# Binder edits against Desulfotalea psychrophila dUTPase

The binder covered an exposed β-strand, a neighbouring hydrophobic patch and acidic loops on deoxyuridine 5'-triphosphate nucleotidohydrolase (dUTPase) from Desulfotalea psychrophila. All structures and binding effects described here were computed, and none was measured in an experiment.

Target sequence: MEKKVEFLWLEGRETETLSLPAYETEGAAGMDVAACLDADCTIEPGDIVLIPTGFALAIPTGYEIQVRPRSGLAIKHGLTVVNAPGTIDADYRGEVGVGLINLGRQAVTIHHGDRIAQLVLAPVLQARWTVVTELEATERGAGGFGHTGV

Starting minibinder, 93 residues: GEEVEEVAFSVSPEQREVRRVAAKSSFEQLADAFEAGTATLRRYRSKRTGKPRYSSTLREGRLSAYNWLTEREFRALIAAGFESAEAEAEAFR

Here is the predicted structure of the unmutated complex.
């Protein structure tokens, strides 16, 4: 049900006013994460900004943490995670960063402590390739995006 | 009052390599994607804790990356971009 993830507030950042990410409800899939900034950051339409969070993680083997947009920021302001879902690998120990892009038409200002993304813990598998010379046909065939229709 | 100090310079390939080594931040992959850019380094004392803080902003066109730095990383970046020890010492204070 729950998985232990080690969490480290990094030294030398303005982390003392930040709260640990937490699930807001029992059924929540993600936890909001806050910006850790020394000054307000204004993101103009079309700009991409990488924002630090002040912490690092040790995710257990067999899992990743995805960085996903917050629905409110995306719907109301067009502010989303440029590489969503951003994958944090189990062996990554650097500071967690959030790459935001402003797809809206107005500048958006991010303040220290603003909740800018959400984190989702997910199990992962590694693929093992078996190289073949042909693939068995299916009814869908080589149909790609949008093939099944609505 | 409070001290906020900024140093800005354009980043050469050699300075980017020193910056990557010294910074060792979670933004290394994005920074590696920058083809050219500028760095603004900042030093100030936290209003909340009184402790010195160090940061950088990397900019290239529409891309920006905000990073926190350790004192060691900040000093290494200053040394790589600024040869004068006296200027570095004054900037740090």
């Amino acid at each position: 049900m729950e998985k232990k993830v080690e969490f480290l507030w990094l030294e030398g950042r303005e982390t003392e006013t930040l709260s640990l990410p937490a699930y807001e409800t029992e059924g929540a899939a993600g936890m909001d994460v806050a910006a850790c900034l020394d000054a307000d950051c204004t993101i103009e339409p079309g700009d991409i900004v990488l924002i630090p969070t002040g912490f690092a993680l040790a995710i257990p083997t067999g899992y990743e943490i995805q960085v996903r947009p917050r629905s409110g920021l995306a719907i109301k302001h067009g502010l989303t995670v440029v590489n969503a879902p951003g994958t944090i690998d189990a062996d990554y120990r650097g500071e967690v960063g959030v790459g935001l892009i402003n797809l809206g038409r107005q500048a958006v200002t991010i303040h220290h402590g603003d909740r800018i993304a959400q984190l989702v813990l997910a199990p992962v598998l590694q693929a093992r390739w078996t190289v073949v010379t042909e693939l068995e046909a299916t009814e869908r065939g080589a149909g790609g995006f949008g093939h099944t229709g609505v | 009052g409070e001290e906020v100090e900024e140093v800005a310079f354009s980043v050469s390939p050699e300075q980017r390599e020193v910056r990557r080594v010294a910074a060792k931040s979670s933004f290394e992959q994005l920074a590696d994607a920058f083809e050219a850019g500028t760095a603004t380094l900042r030093r100030y004392r936290s209003k909340r804790t009184g402790k010195p803080r160090y940061s950088s902003t990397l900019r290239e066109g529409r891309l920006s990356a905000y990073n926190w730095l350790t004192e060691r990383e900040f000093r290494a970046l200053i040394a790589a971009g600024f040869e004068s020890a006296e200027a570095e010492a004054e900037a740090f204070r």

In the starting model, the binder segment from Arg62 to Trp68 lay along the target strand, forming backbone hydrogen bonds with its Ile48 and Leu50. Binder Arg42 and Arg53 reached the acidic loops, and the binder's second helix rested against target Leu50, Ile51 and Pro52. Each design was made from the best design so far and compared with it. All edits were to the binder.

## Arg62→Ile and Tyr66→Leu

Binder Arg62, in the loop before the fourth strand, touched target Asp47 and bonded to the Ile48 backbone. Tyr66, within that strand, lay against target Leu37, Cys41, Val49 and Pro52. The pair amounted to a large downgrade to predicted binding. The binder could no longer be placed reliably. Losing the positive charge, the broad aromatic ring or both may have been responsible.

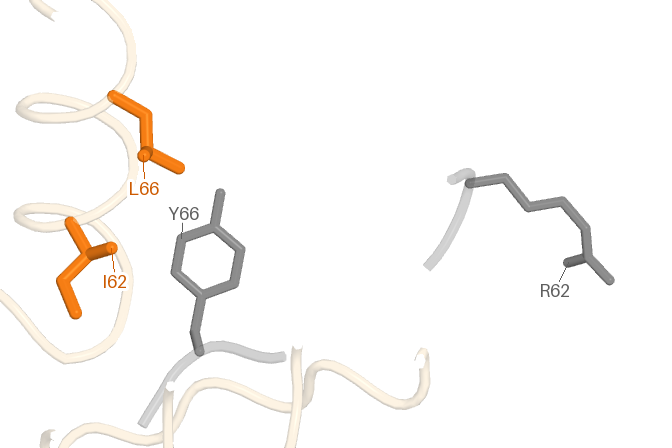
Arg62→Ile and Tyr66→Leu with the old binder overlaid on the new pose, old side chains gray and new ones orange; target residues, blue in close-ups, were too distant to draw. Here and below, any dashes link polar atoms that lie close in one sampled model; a bond that most other predictions lack is treated as absent in the text.

## Val4→Leu and Trp68→Tyr

Binder Val4, near the N-terminus, had no lasting target contact. Trp68, on the fourth strand, sat among target Arg13, Glu14, Cys36, Leu37, Asp38 and Pro52 and hydrogen-bonded to the Cys36 backbone. Predicted affinity following these edits turned out far lower, and no dependable bound arrangement emerged. Trp68→Tyr was the likelier cause, since tyrosine reproduces neither the indole's breadth nor the position of its hydrogen-bond donor.

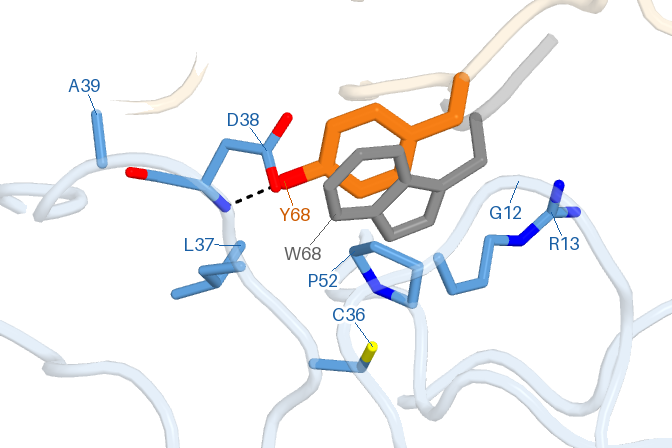
Trp68→Tyr among target Arg13, Cys36, Leu37, Asp38 and Pro52.

## Ser26→Leu

Binder Ser26, on the second helix, made hydrogen bonds with target Tyr92 and Glu95. The predicted consequence of the edit was roughly preserved binding, and it was not kept. Leucine instead met target Val82, Asn83 and Gly99, while binder Ala22 and Ala23 took over contact with Tyr92. The new packing may have offset the lost Glu95 bond and lost contacts with target Thr17, Asp47 and Val49.

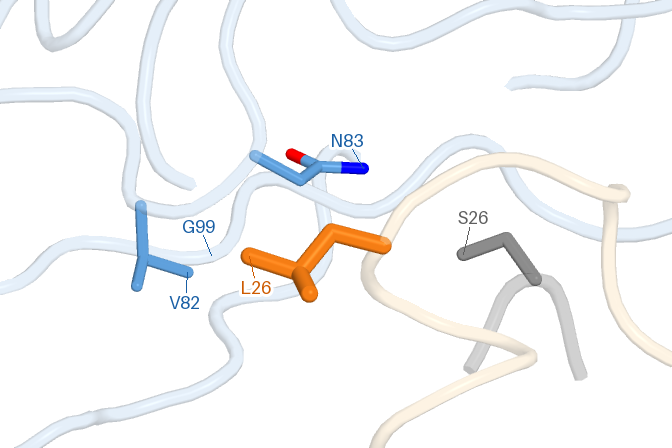
Ser26→Leu near target Val82, Asn83 and Gly99, with the old binder overlaid on the new pose.

## Ser26→Leu and Glu60→Arg

The same replacement of the hydrogen-bonding serine came with a charge reversal at Glu60, a third-strand residue with no regular target partner. In the prediction, these edits likely left complex formation about unaffected, and neither was kept. Leu26 now touched target Leu50, Asn83 and Val98, while Arg60 remained unengaged. Leucine's changing partners suggested that it had no single well-fitting site.

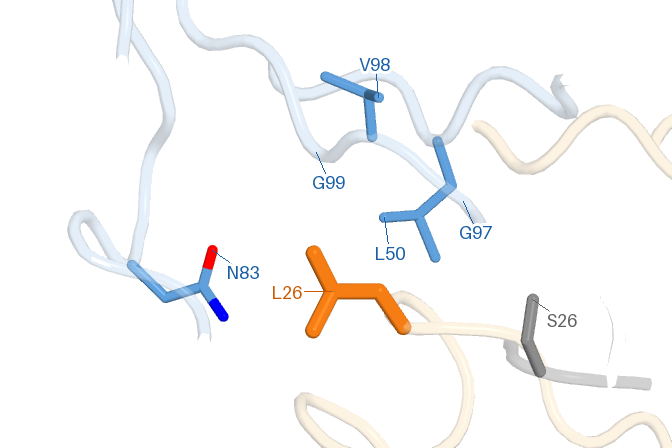
Ser26→Leu near target Leu50, Asn83 and Val98, with the old binder overlaid on the new pose.

## Ser64→Leu

Binder Ser64, on the fourth strand, paired its backbone with target Ile48 and Leu50 and touched Val49. This edit within the binding region had an essentially neutral influence on predicted binding and was not retained. Leucine kept those contacts, and binder Arg59 gained a salt bridge to target Asp47, though binder Glu2 approached the like-charged target Glu14. Position 64 appeared to contribute mainly through its backbone.

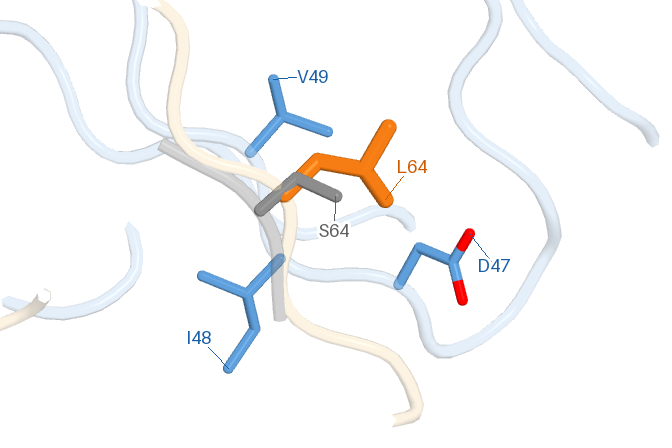
Ser64→Leu beside target Asp47, Ile48 and Val49.

## Thr49→Lys

Binder Thr49, in the loop between the second and third strands, rested against target Glu16. Its replacement was best thought of as a large downgrade to predicted binding. The binder had no well-defined position afterwards. Lysine might have been expected to suit an acidic neighbour, so the contacts did not explain this result.

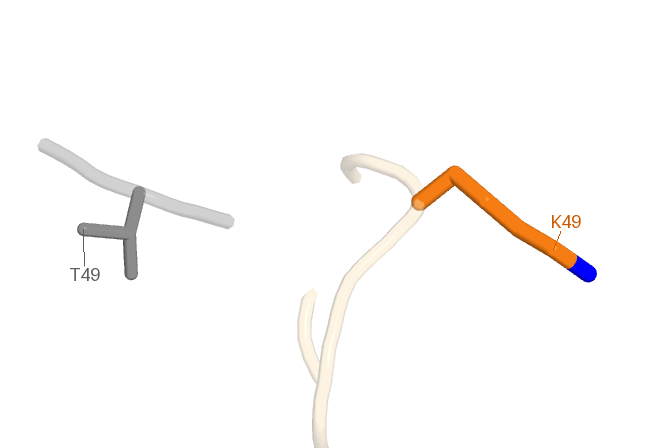
Thr49→Lys with the old binder overlaid on the new pose and no target residue near enough to draw.

## Tyr44→Phe and Arg62→Lys

Binder Tyr44, on the second strand, hydrogen-bonded to target Glu14 and leaned on Asp38, while Arg62 lay against target Asp47. Predicted affinity following these edits turned out higher, and this became the best design so far. Phe44 gave up the hydrogen bond but still touched Asp38. Lys62 kept the backbone bond to target Ile48 and added a salt bridge to Asp47. That charge pairing was a plausible source of the gain, although neither edit was tried alone.

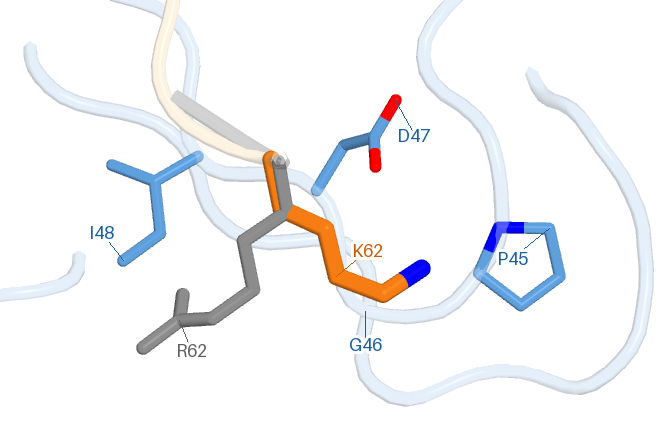
Arg62→Lys beside target Pro45, Gly46, Asp47 and Ile48.

## Ala33→Leu

Binder Ala33, on the second helix, made no consistent contact with the target. The modelled consequence of the edit was slightly strengthened binding, and it was carried forward. Leu33 just grazed target Leu50, which binder Phe27 and Leu30 stopped touching, and Lys62 gained a hydrogen bond to the backbone of target Pro45. A small shift in how the binder sat may have mattered more than the leucine's own contact.

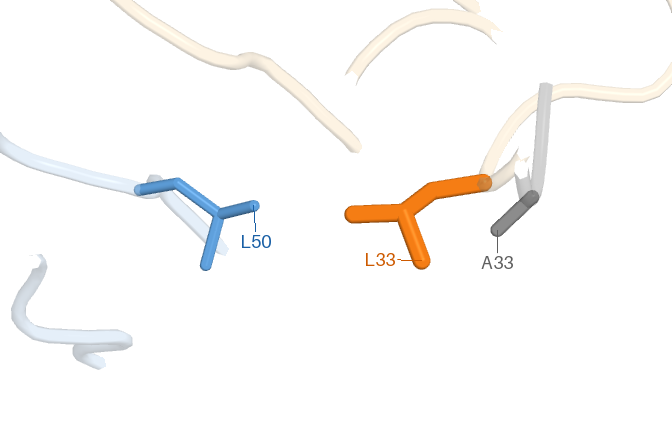
Ala33→Leu near target Leu50.

## Lys62→Leu and Ser64→Phe

Binder Lys62 engaged target Pro45, Asp47 and Ile48, and Ser64 paired with the target strand beside Val49. These edits were predicted to strongly disfavor complex formation, and the model gave no trustworthy placement. Leucine could not form the Asp47 salt bridge, and a rigid phenyl ring may have crowded the paired strands. The two effects could not be separated.

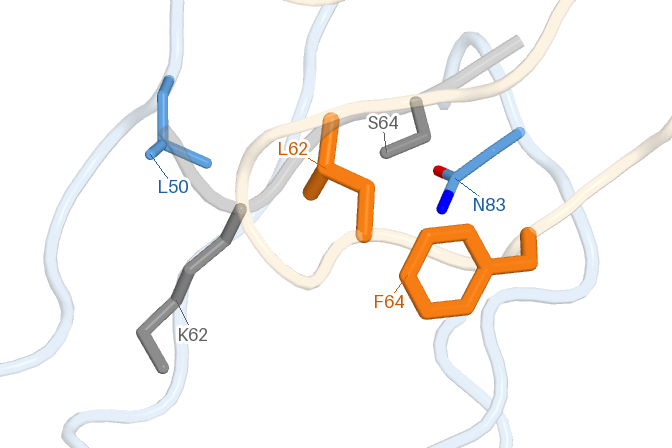
Lys62→Leu and Ser64→Phe with target Leu50 and Asn83, the old binder overlaid on the new pose.

## Thr49→Lys and Arg53→Ala

Binder Thr49 touched target Glu16. Arg53, on the third strand, stretched along target Gly12 to Glu14, bonded to the Arg13 backbone and formed salt bridges with Glu14 and Glu16. These edits within the binding region heavily disfavored predicted binding. Lys49 found no stable partner, and Ala53 only brushed Gly12. New salt bridges from binder Arg48 to target Glu11 and Glu16 apparently did not compensate. Losing the Arg53 network probably hurt, but Thr49→Lys had already been damaging alone.

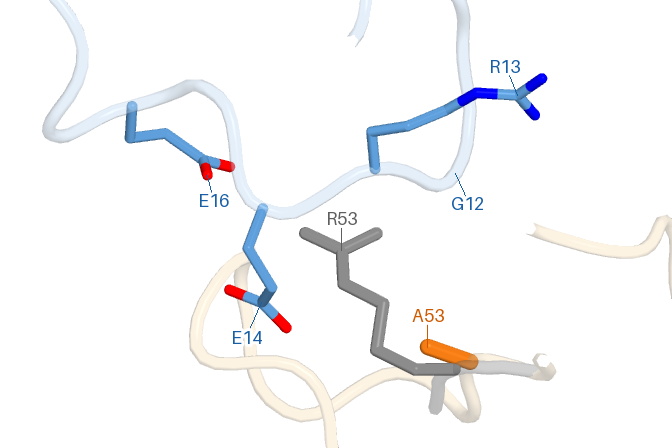
Arg53→Ala beside target Gly12, Arg13, Glu14 and Glu16.

## Ser64→Ala and Glu83→Ile

Binder Ser64 bonded to the backbones of target Ile48 and Leu50, whereas Glu83, in a loop, had no persistent target contact. The pair was close to neutral for predicted binding and was not kept. Ala64 preserved the strand pairing and the contact with target Val49, and Ile83 stayed out of the interface. As with leucine at position 64, the serine hydroxyl seemed dispensable.

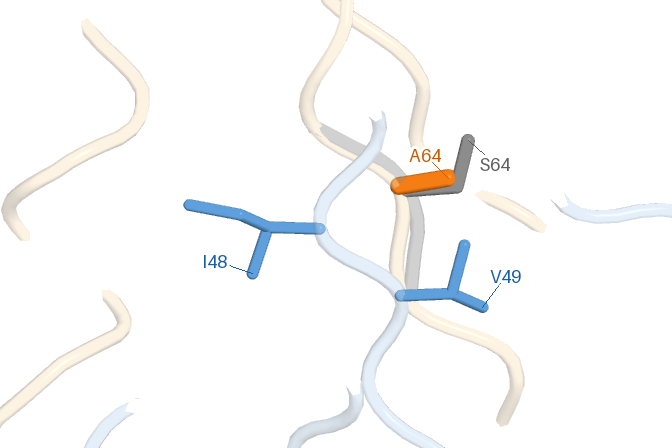
Ser64→Ala beside target Ile48 and Val49.

## Phe44→Lys and Trp68→Asn

Binder Phe44 leaned on target Asp38, and Trp68 filled the adjacent site between target Arg13, Leu37 and Pro52. Computed affinity following these edits turned out far lower. The bound arrangement was too uncertain to assign contacts. Replacing both aromatic rings with polar side chains probably removed packing that a positive charge near Asp38 could not make up for.

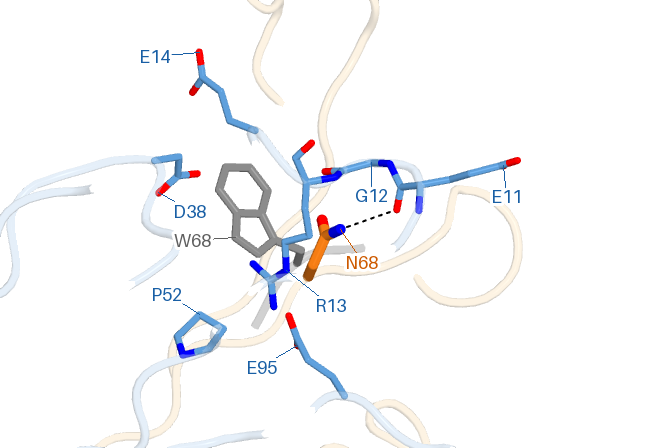
Trp68→Asn with target residues including Arg13, Glu14, Asp38 and Pro52.

## Arg53→Ala and Trp68→Arg

Binder Arg53 and Trp68 both contacted target Arg13 and Glu14, with the tryptophan also reaching Cys36 to Asp38. The predicted consequence was greatly weakened binding, with no reliable docking position. Alanine could not supply the salt bridges at position 53, and a flexible, charged arginine was probably a poor substitute for the indole, even with acidic target residues nearby.

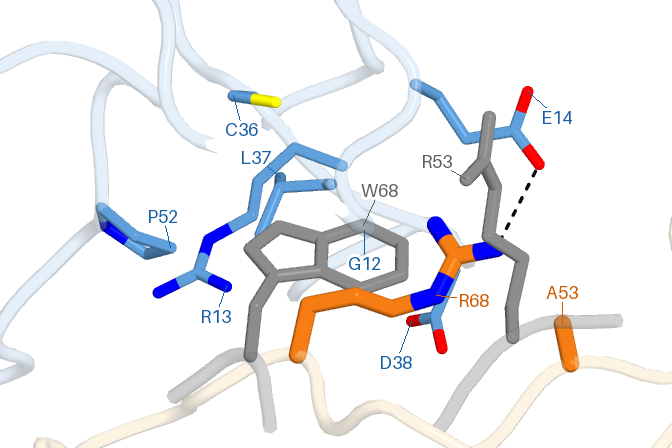
Arg53→Ala and Trp68→Arg with target Gly12 to Glu14, Cys36 to Asp38, and Pro52.

## Ala65→Val and Trp68→Val

On the binder's fourth strand, Ala65 touched target Leu50 and Trp68 bonded to the backbone of target Cys36. By prediction, these edits likely disfavored complex formation by a wide margin. No clear binding mode remained. Valine suits β-strands, but at position 68 it lacked tryptophan's reach and side-chain hydrogen bond, a probable cause of the loss. The separate effect of Val65 was unknown.

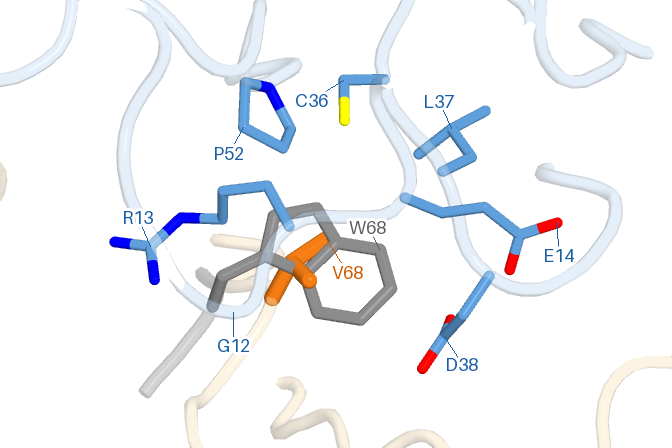
Trp68→Val with target Arg13, Glu14, Cys36, Leu37, Asp38 and Pro52.

## Ser64→Val and Trp68→Asp

Binder Ser64 sat beside target Val49, and the neighbours of Trp68 included target Glu14 and Asp38. These edits within the binding region sharply disfavored modelled binding and left the binder's position unresolved. Aspartate removed the ring and may have been repelled by those acidic residues. Because position 64 had tolerated alanine and leucine, Asp68 was the stronger suspect, though the branched valine could have contributed.

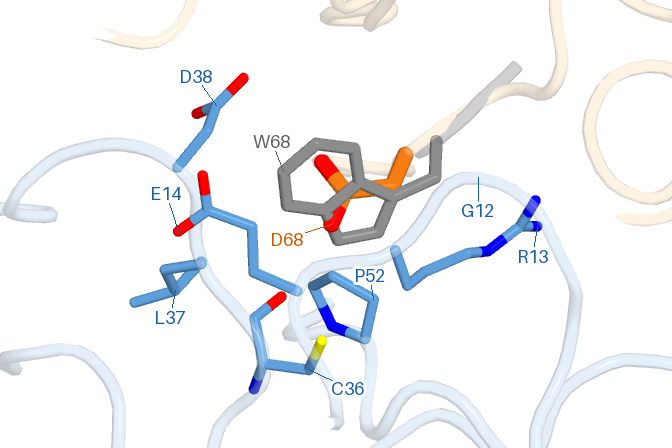
Trp68→Asp with target Arg13, Glu14, Cys36, Leu37, Asp38 and Pro52.

## Lys62→Tyr and Tyr66→Leu

Binder Lys62 formed a salt bridge with target Asp47, and Tyr66 covered target Leu37, Cys41, Val49 and Pro52. The pair represented a large downgrade to expected binding, and no credible complex was obtained. As in the first design, the positive charge at position 62 and the ring at position 66 disappeared together, so either loss could have driven the result.

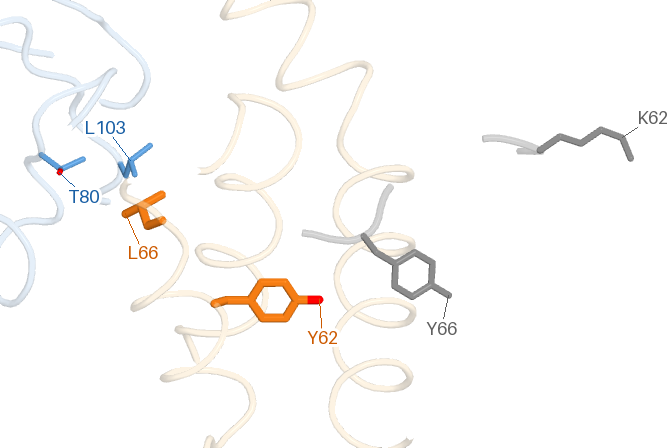
Lys62→Tyr and Tyr66→Leu with target Thr80 and Leu103, the old binder overlaid on the new pose.

## Ala8→Ser and Arg48→Lys

Binder Ala8, on the first strand, had no sustained target contact, and the loop residue Arg48 only skimmed target Thr17. Predicted affinity following these edits turned out slightly higher, and both were kept. Lys48 settled against Thr17, Ser8 remained unengaged, and Lys62 lost its bond to target Pro45. Closer loop packing may have helped, but the small gain could not be assigned to either edit.

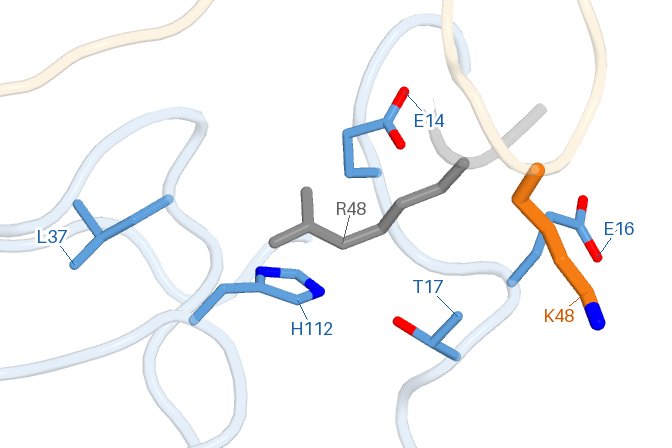
Arg48→Lys with target Glu14, Glu16, Thr17, Leu37 and His112.

## The final design and the target's preferences

The best design overall carried Ala8→Ser, Ala33→Leu, Tyr44→Phe, Arg48→Lys and Arg62→Lys. Its predicted binding was far better than that of the start, and its interface was modelled with moderate confidence.

Final sequence: GEEVEEVSFSVSPEQREVRRVAAKSSFEQLADLFEAGTATLRRFRSKKTGKPRYSSTLREGKLSAYNWLTEREFRALIAAGFESAEAEAEAFR

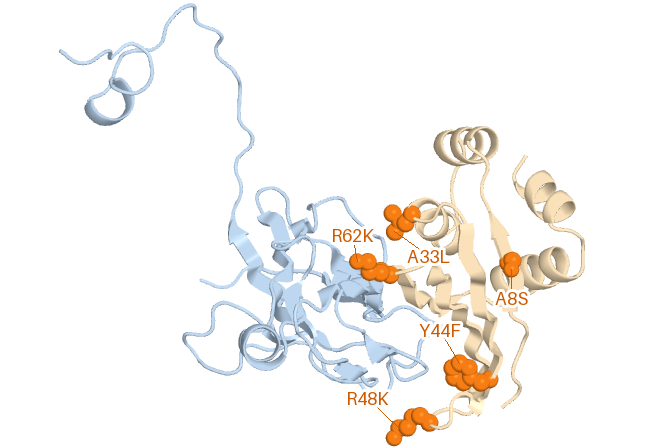
The whole final complex, with the target pale blue, the binder pale orange and side chains that differ from the start as orange spheres.

The predictions favored a binder strand paired with target Ile48 and Leu50 and carrying large aromatics: Tyr66 over the hydrophobic patch, and Trp68 between the loops, bonded to target Cys36. Every design that replaced either fared far worse, although each also carried another edit. Binder Leu63 and Ala65 supplied nonpolar contacts along the target strand. Position 64 accepted serine, alanine or leucine, while phenylalanine and valine appeared only in unfavorable pairs.

Around that core, the predictions favored basic and polar binder residues facing the target's acidic ones: Arg42 and Ser55 at Asp38, Arg53 and Ser46 at Glu14, and Lys62 beside Asp47, though that last salt bridge was absent from the final model. Phenylalanine sufficed at position 44, lysine suited position 48, and the second helix ended with no steady target contact. The predictions argued against lysine in place of Thr49 despite its acidic neighbour, and against combinations that removed the positive charge at position 53 or 62 or replaced Tyr66 or Trp68 with smaller side chains.